# Shaping a minibinder for a bacterial response regulator

Let's begin with the surface our binder covers. It centres on a helix that exposes alanine, leucine, methionine and tryptophan, with a strand alongside and charged side chains around the rim. It belongs to a DNA-binding response regulator from an Acidaminococcaceae bacterium, and our sequence may be just one domain of that protein.

Here is the target: MIKVLIVEDQQILLDTFTSAMHNYEDIRVVAAIADAGAADLACRMWHPDCVLMDICADGDILGIYATARIKKADPAIKVILMTGFPELNFLERGKEAGADSFLYKTSSMEEFVECIRATMAGEHRYPDVSRNTMTFGAAQCSLTERELEILRLYSAGLTRREMAKELFISDSTINFHINKMLAKTGFKTLLQLAIEAANKGYINVKS

And here is the starting binder, 69 residues long: NEKLEKMIRKPQEVFADYMDDQIEEFAEYAEESDLSDEELYEEFKEMMDDNYKRFYILLKIAIKNFLAQ

This is the structural model for those sequences.
């Protein structure tokens, strides 16, 4: 019996996953919660074997941070990150945080269950995406890992000061990275870059 | 009823241990921070408030799951 905790802020998806998994005798959903920030506490309360964790809740990467907190407390708990977007930086950040596998949210329920079973058997499943490469019209550019971190935090609604605090760097260092990013991509503002990157599926922007 | 009271007591003990860990983690963060004592207190208060809100939501879910059995 595989005990599963599901973390998904959209209630319809949460209900769908919970209901569908009742059809599989080797899987039990022990809890379904909307708040990734509560996931590590929920693990202490329900003791899951595996966590299905949405990478992006409320327009940011709370699922990645929650993964790190879960793994710090109990490395034996398997974490499967769910993504709607094939963004390489999220995959690398999730792997660094200790995620065991990744799964597209558009996957079939059979694919979800197979990923759970494979991950509990010690396998690691990752989507195949191009590393840090983005295309805007005919132009192709590569953002550094730090530049992608800044773009993602900005898209989650953080101010420059909040981004600097989150990344443990100065305001001037943030401005340096933003200017480099804009020069590489040809956009005049970080807002314009974030909108176009979101429209093309390179990042997830939530309200 | 005695089952419901026990169902509440165990999660409260789990949460107390969890908060001890959260406070220790905050202390480590504070040691490396450039923030003033007043700013650190406000961040600590926010952290505590957030965790209590989360605990009560999870407790509600746990009670609902227990009552549905």
């Amino acid at each position: 019996m595989i005990k599963v905790l599901i973390v998904e802020d959209q209630q319809i998806l949460l209900d769908t996953f919970t209901s569908a998994m009742h059809n599989y005798e080797d899987i039990r959903v022990v809890a379904a919660i909307a708040d990734a920030g509560a996931a590590d506490l929920a693990c202490r309360m329900w003791h899951p074997d595996c966590v299905l964790m949405d990478i992006c809740a409320d327009g940011d990467i709370l699922g990645i941070y929650a993964t790190a907190r879960i793994k710090k407390a109990d490395p034996a708990i398997k974490v499967i990150l769910m993504t709607g977007f094939p963004e390489l930086n999220f995959l690398e950040r999730g792997k660094e945080a200790g995620a065991d596998s990744f799964l597209y949210k558009t996957s079939s329920m059979e694919e979800f269950v197979e990923c759970i079973r494979a991950t509990m058997a010690g396998e690691h499943r990752y989507p195949d995406v191009s590393r840090n490469t983005m295309t805007f019209g005919a132009a192709q550019c590569s953002l550094t890992e730090r530049e992608l971190e800044i773009l993602r935090l900005y898209s989650a609604g953080l101010t420059r000061r909040e981004m600097a605090k989150e990344l443990f760097i100065s305001d001037s260092t943030i401005n340096f990275h933003i200017n480099k990013m804009l020069a590489k991509t040809g956009f005049k503002t970080l807002l314009q870059l974030a909108i176009e990157a979101a429209n093309k599926g390179y990042i997830n922007v939530k309200s | 009823n005695e089952k419901l009271e026990k169902m509440i007591r165990k999660p409260q003990e789990v949460f107390a241990d969890y908060m001890d860990d959260q406070i220790e983690e905050f202390a480590e963060y504070a040691e490396e921070s450039d923030l003033s004592d007043e700013e650190l207190y406000e961040e600590f208060k926010e952290m505590m408030d957030d965790n209590y809100k989360r605990f009560y939501i999870l407790l509600k879910i746990a009670i609902k799951n227990f009552l549905a059995q």

Two binder helices face this surface. On the first, Phe15 and Tyr18 rest against target Leu41, while Asp21, Gln22 and Glu25 meet the target's basic residues. On the second, Arg54 pairs with target Asp35, and Phe55, Leu58, Ile61 and Ala62 cover the nonpolar patch.

Every structure and every change in binding we discuss is computed, not measured. Each mutant is made from the working design, meaning the best binder so far.

## Asp21→Glu + Tyr29→Lys

With Asp21→Glu + Tyr29→Lys, predicted affinity decreases sharply. The longer glutamate keeps the salt bridge to target Arg44, and position 29 has no steady contact before or after. Elsewhere, though, Phe15 loses target Leu41 and Tyr18 loses target Asp40. New contacts with target Met45 and Gly37 apparently don't compensate, so we keep the starting design.

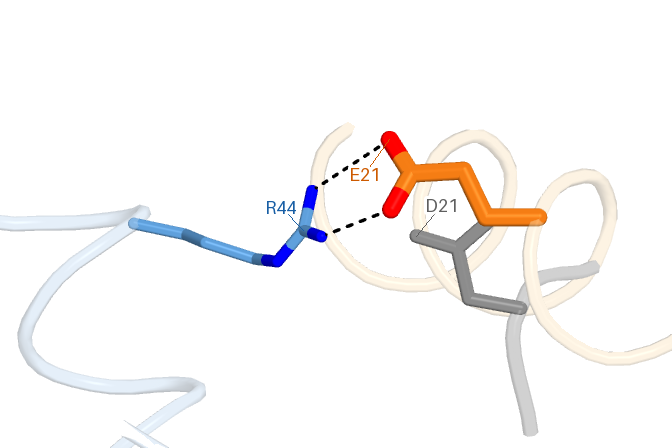
Asp21→Glu beside target Arg44, with the old side chain gray, the new one orange and the target blue. Dashes in these pictures mark polar contacts in a single prediction; the description keeps to bonds found in a majority of the models.

## Tyr18→Lys + Gln22→Arg + Leu58→Ile

The mutant Tyr18→Lys + Gln22→Arg + Leu58→Ile is far inferior by the score, and it can't be placed reliably on the target. Tyr18 and Gln22 normally hydrogen-bond to target Asp40 and Arg69, respectively. Positive charges near the target's arginines may be repelled, and isoleucine may fit the nonpolar patch poorly, but we can't separate these effects.

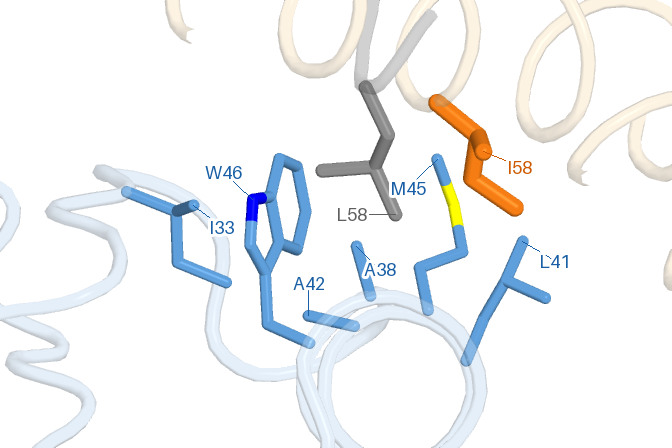
Leu58→Ile laid onto the working design's pose, near target Ala38, Leu41, Met45 and Trp46.

## Val14→Ala + Asp17→Ser + Tyr18→Met

Val14→Ala + Asp17→Ser + Tyr18→Met is predicted to be very harmful, leaving no trustworthy binding arrangement. In the working design, Val14 and Tyr18 lie against target Arg44, which Asp17 only grazes. Alanine offers less surface, and methionine has neither ring nor hydroxyl, so the first helix plausibly loses its footing.

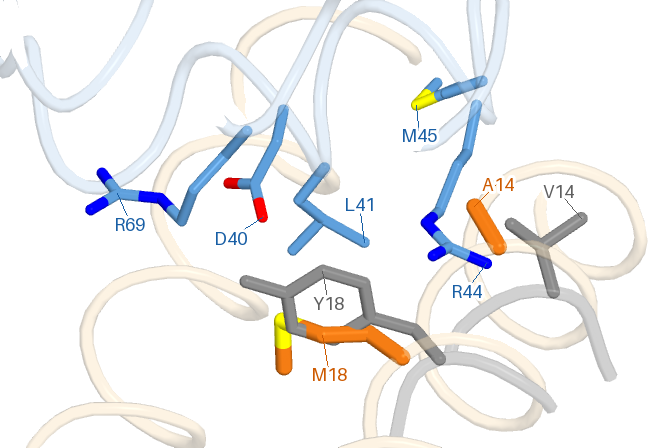
Tyr18→Met and Val14→Ala, with target Asp40, Leu41, Arg44, Met45 and Arg69.

## Tyr18→Trp + Glu25→Ala

The modelled interaction gets weaker with Tyr18→Trp + Glu25→Ala. Tryptophan preserves tyrosine's packing and its hydrogen bond to target Asp40. Alanine, however, gives up the salt bridges to target Arg69 and Lys72, and Phe55 slips off target Leu41. The missing charge is a reasonable suspect, though the larger ring may contribute.

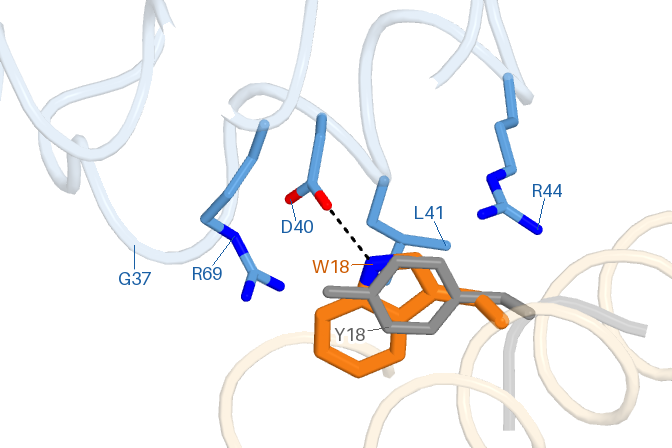
Tyr18→Trp among target Gly37, Asp40, Leu41, Arg44 and Arg69.

## Pro11→Gln + Arg54→His + Ala62→Met

With Pro11→Gln + Arg54→His + Ala62→Met, predicted affinity increases. Gln11 settles against target Met45, which proline hardly reached. His54 replaces the salt bridge to target Asp35 with a hydrogen bond and adds one to the backbone of target Gly37. Met62 spans target Met45 and Trp46, where alanine met only the tryptophan.

Nearby, Phe55 gains target Met45 and Leu58 gains target Ile33, although Tyr18 loses its hydrogen bond. Fuller coverage of the nonpolar patch may explain the gain, but no single substitution can take the credit. All three enter the working design.

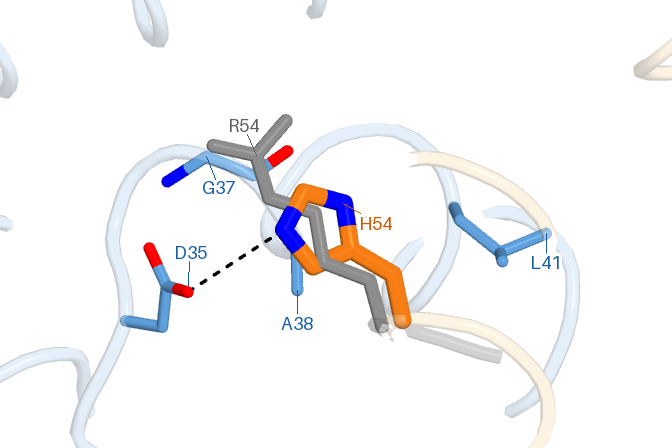
Arg54→His with target Asp35, Gly37, Ala38 and Leu41.

## Phe15→Met + Tyr18→Met + Leu58→Met

Phe15→Met + Tyr18→Met + Leu58→Met makes the modelled interaction much weaker, and the binder's position becomes uncertain. All three original side chains touch target Leu41. Methionine is also nonpolar, but it is flexible and unbranched, which suggests that this surface needs shape as well as greasiness.

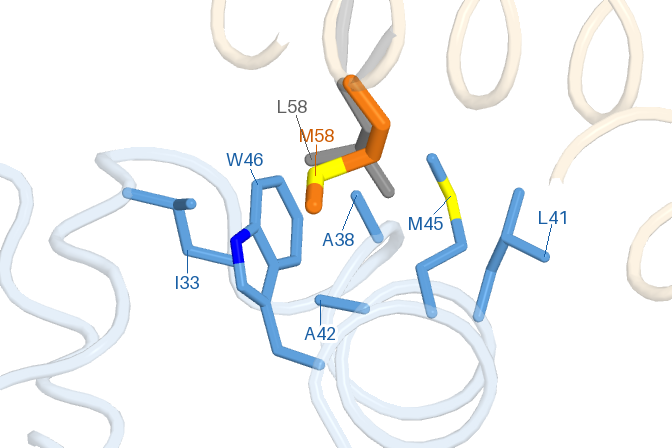
Leu58→Met overlaid on the working design's pose, near target Ile33, Leu41, Met45 and Trp46.

## Gln11→Met + Asp21→Glu + Phe55→Leu

By the score, Gln11→Met + Asp21→Glu + Phe55→Leu is inferior. Met11 still touches target Met45, and Glu21 still pairs with target Arg44. The visible loss is at position 55, where phenylalanine covers target Leu41 and Met45 but leucine only brushes the former. That may be the cost, although Glu21 has also appeared in an earlier setback.

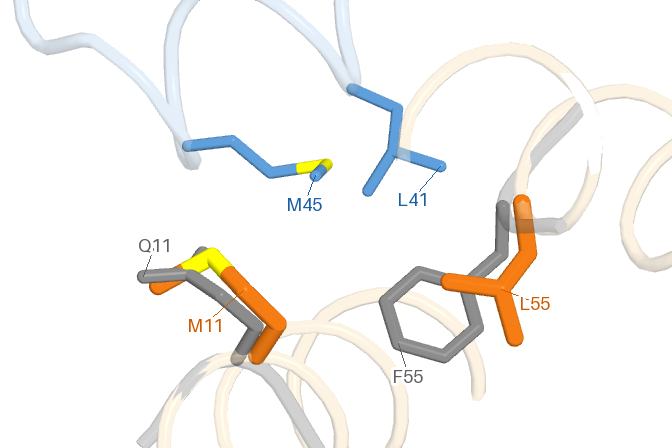
Phe55→Leu and Gln11→Met beside target Leu41 and Met45.

## Val14→Tyr + Gln22→Glu

For Val14→Tyr + Gln22→Glu, predicted affinity decreases. Tyr14 keeps valine's contact with target Arg44 and adds packing and a hydrogen bond with target His47. You might expect Glu22 to pair with target Arg69, yet glutamine's hydrogen bond disappears and nothing steady replaces it. Perhaps that loss outweighs the new contacts.

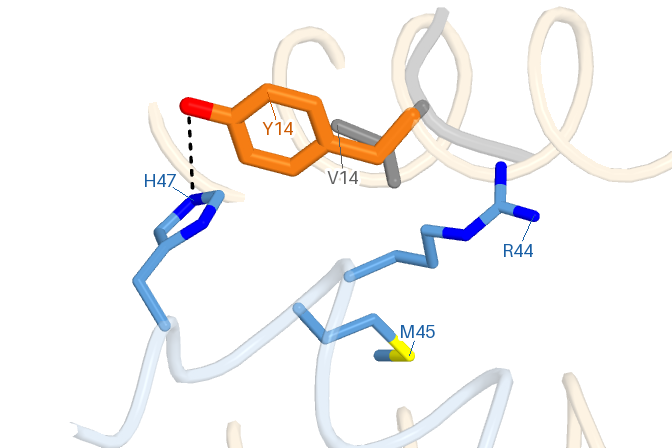
Val14→Tyr with target Arg44, Met45 and His47.

## Asp49→Lys + Met62→Lys

Asp49→Lys + Met62→Lys is predicted to be harmless, with essentially no change. Position 49 makes no lasting contact either way. Lys62 lies along target Met45 and Trp46, its carbon chain presumably standing in for methionine's, and hydrogen-bonds to the backbone of that Met45. With no clear gain, the working design stays.

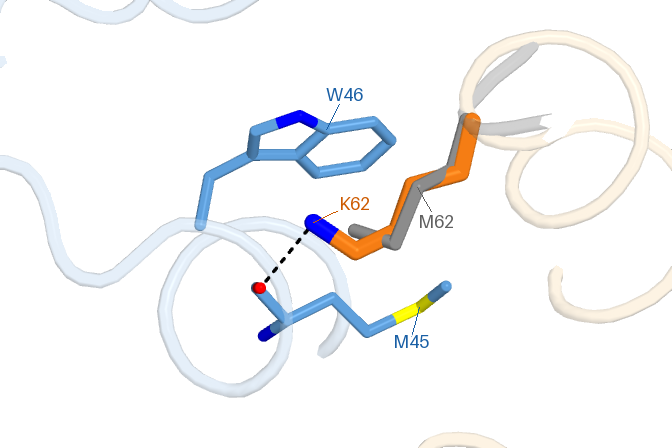
Met62→Lys against target Met45 and Trp46.

## Val14→Phe + Phe55→Tyr + Leu58→Ile

Val14→Phe + Phe55→Tyr + Leu58→Ile brings a large decrease in predicted affinity, and no dependable complex emerges. Judging from the old contacts, we are adding bulk beside target Arg44, a hydroxyl near target Leu41 and Met45, and different branching at the centre of the patch. Any of these could disturb the fit.

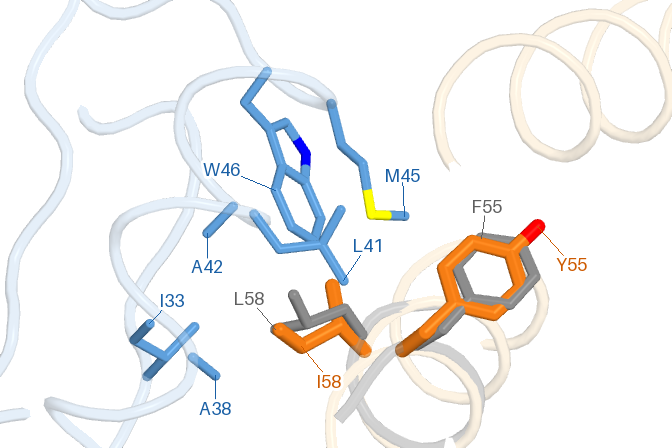
Leu58→Ile and Phe55→Tyr laid onto the working design's pose, near target Ala38, Leu41, Met45 and Trp46.

## Phe55→Leu + Met62→His

Phe55→Leu + Met62→His is predicted to be harmful. Histidine maintains contact with target Met45 and Trp46, but Leu55 again scarcely reaches target Leu41, and Leu58 loses target Ile33. Seeing the same gap twice suggests that leucine is too small for position 55.

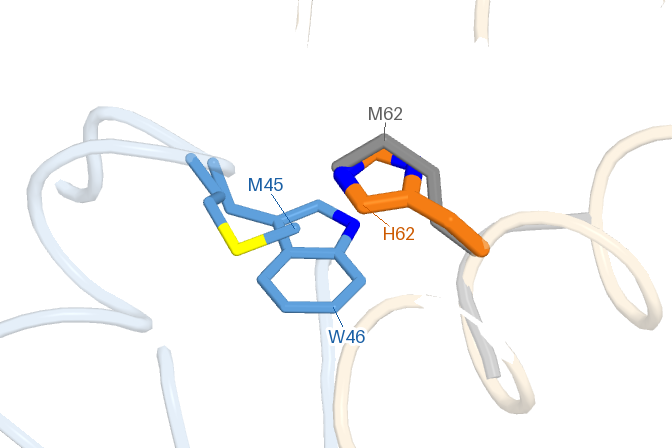
Met62→His next to target Met45 and Trp46.

## Glu25→Lys + Leu58→Ala

With Glu25→Lys + Leu58→Ala, the modelled interaction gets far weaker, and the binder has no convincing placement. Lysine reverses the charge that paired with target Arg69. Alanine removes most of a side chain that reaches across the target from Ile33 to Trp46. Both changes probably hurt.

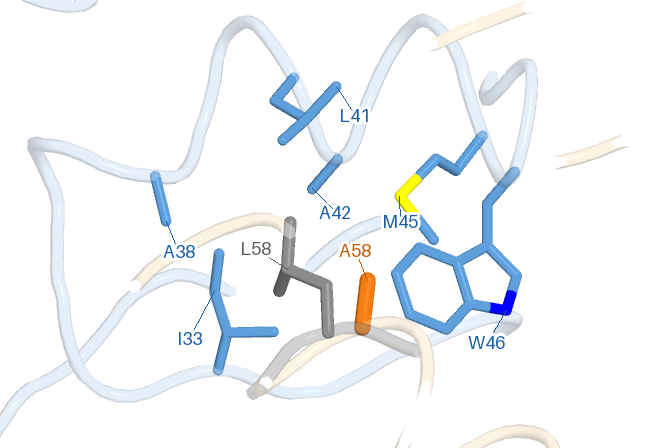
Leu58→Ala overlaid on the working design's pose, with target Ile33, Ala38, Leu41, Ala42, Met45 and Trp46.

## Asp17→Trp + His54→Tyr

Asp17→Trp + His54→Tyr comes out markedly inferior by the score. Position 17 still only skims target Arg44. Tyr54 stays against target Gly37 and Ala38 but lacks histidine's hydrogen bonds to target Asp35 and Gly37, and Leu58 loses target Ile33. This end of the patch seems to need a polar partner as well as cover.

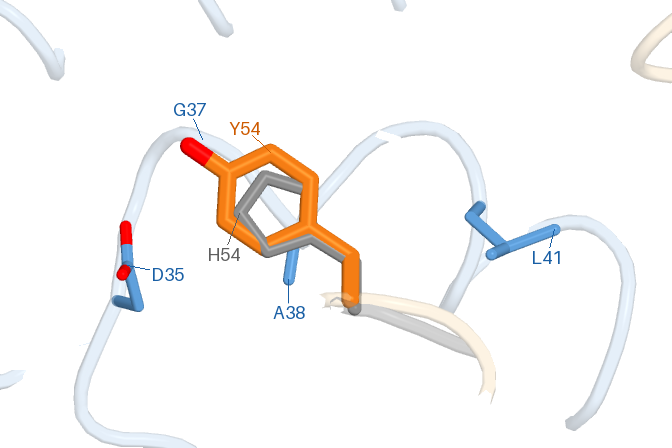
His54→Tyr near target Asp35, Gly37, Ala38 and Leu41.

## Phe15→Met + Phe55→Arg + Ile61→Val

Predicted affinity decreases with Phe15→Met + Phe55→Arg + Ile61→Val. Met15 and Val61 retain their respective target partners, Leu41 and Trp46, while Arg55 gives up nearly all of phenylalanine's packing. Tyr18 regains its hydrogen bond to target Asp40, and binder Lys53 pairs with target Asp35, but these polar gains apparently fall short.

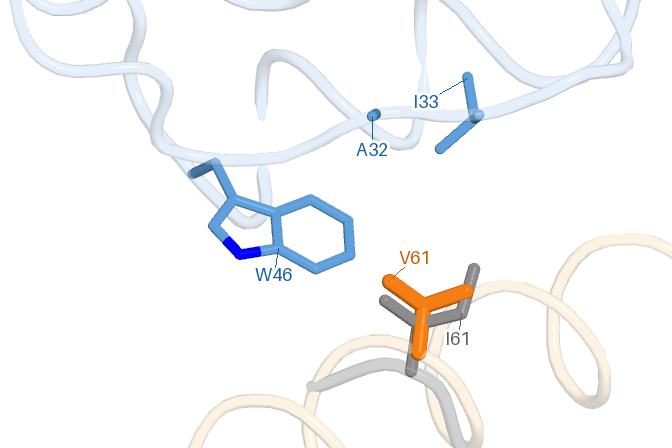
Ile61→Val with target Ala32, Ile33 and Trp46.

## Tyr18→Gly + Asn51→Gly + Leu59→Asn

Tyr18→Gly + Asn51→Gly + Leu59→Asn is predicted to be severely harmful, and we can no longer say where the binder sits. Asn51 and Leu59 are marginal contacts, but Tyr18 covers target Asp40, Leu41 and Arg44. Glycine removes that side chain entirely, and a glycine in each helix may also loosen the fold.

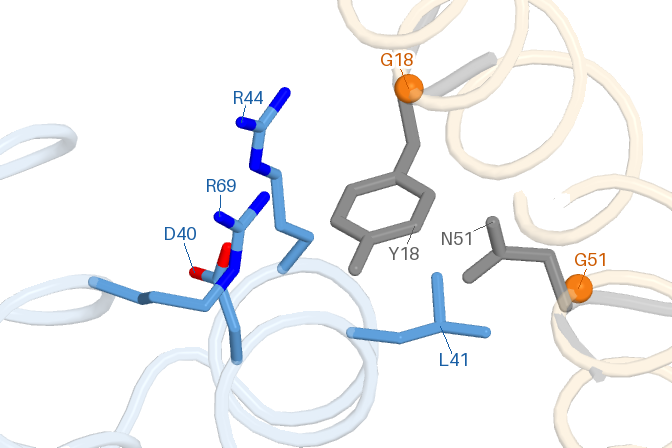
Tyr18→Gly and Asn51→Gly laid onto the working design's pose, with target Asp40, Leu41, Arg44 and Arg69.

## Asp21→Asn + Glu25→Lys + Phe55→Met

Under Asp21→Asn + Glu25→Lys + Phe55→Met, the modelled interaction gets much weaker. Met55 keeps phenylalanine's partners, but the salt bridges to target Arg44 and Arg69 vanish, and Lys25 lands near the like charge of target Lys72. The binder shifts, and His54 loses its bond to the target backbone. Charge mismatch looks the likeliest explanation.

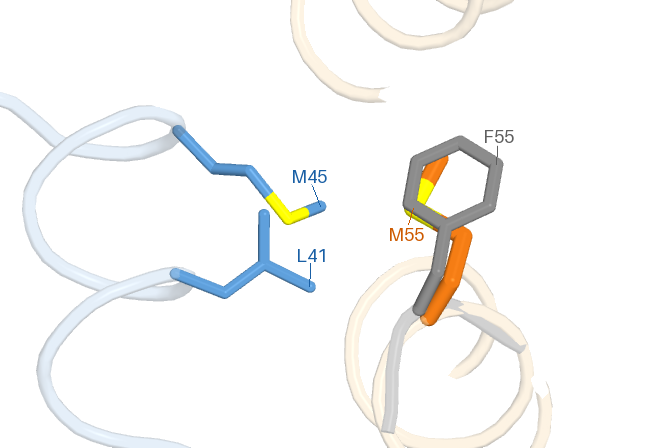
Phe55→Met against target Leu41 and Met45.

## Gln11→Leu + Val14→Ile + Asp17→Glu

Gln11→Leu + Val14→Ile + Asp17→Glu is far inferior by the score. Leu11 keeps target Met45, Ile14 touches it as well as target Arg44, and Glu17 remains peripheral. Leu58 does lose target Ile33, but the contacts don't explain so large a drop.

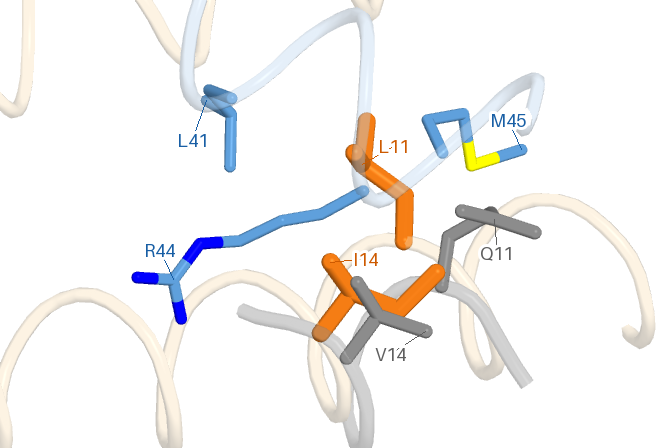
Val14→Ile and Gln11→Leu near target Leu41, Arg44 and Met45.

## Asp50→Arg + Asn65→Gln

With Asp50→Arg + Asn65→Gln, the modelled interaction gets stronger. Asn65 hardly reaches target Val30, whereas glutamine, one carbon longer, hydrogen-bonds to its backbone and both bonds to and leans on target Trp46. Tyr18 also recovers its hydrogen bond to target Asp40. The extra reach is an attractive explanation, but position 50, despite having no steady contact, could act through its reversed charge. We keep both substitutions.

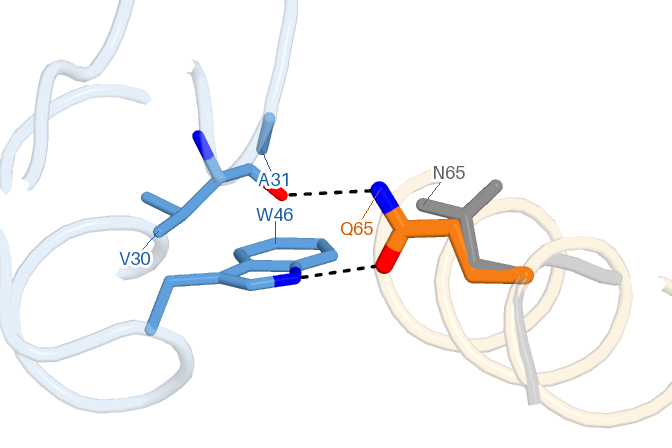
Asn65→Gln with target Val30, Ala31 and Trp46.

## What this target wants from a binder

The best design overall carries Pro11→Gln + Asp50→Arg + Arg54→His + Ala62→Met + Asn65→Gln. It is far superior to the start by the score, and its interface is confidently predicted.

Here is its sequence: NEKLEKMIRKQQEVFADYMDDQIEEFAEYAEESDLSDEELYEEFKEMMDRNYKHFYILLKIMIKQFLAQ

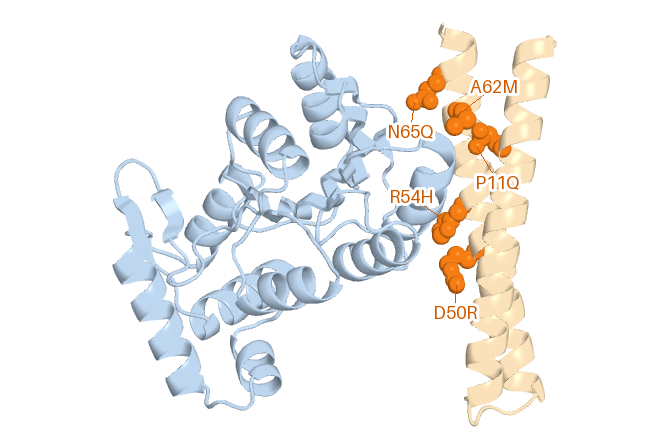
The whole final complex, with the target pale blue, the binder pale orange and side chains that differ from the start as orange spheres.

Because every mutant combines substitutions, our lessons about single positions are inferences. The predictions favor a closely fitted nonpolar centre: Leu58 amid target Leu41, Met45 and Trp46, flanked by Ile61 and the rings of Phe15, Tyr18 and Phe55. Position 62 seems to suit a long side chain, either methionine or lysine.

Around that centre, they favor matched polar partners. Asp21 faces target Arg44, Gln22 faces target Arg69, and Glu25 faces target Arg69 and Lys72. His54 hydrogen-bonds to target Asp35 and Gly37, and Gln65 to target Val30 and Trp46.

Finally, they argue against positive charge opposite the basic rim, against leucine or arginine at position 55, and against replacing Tyr18 or Leu58, even with a chemically similar residue.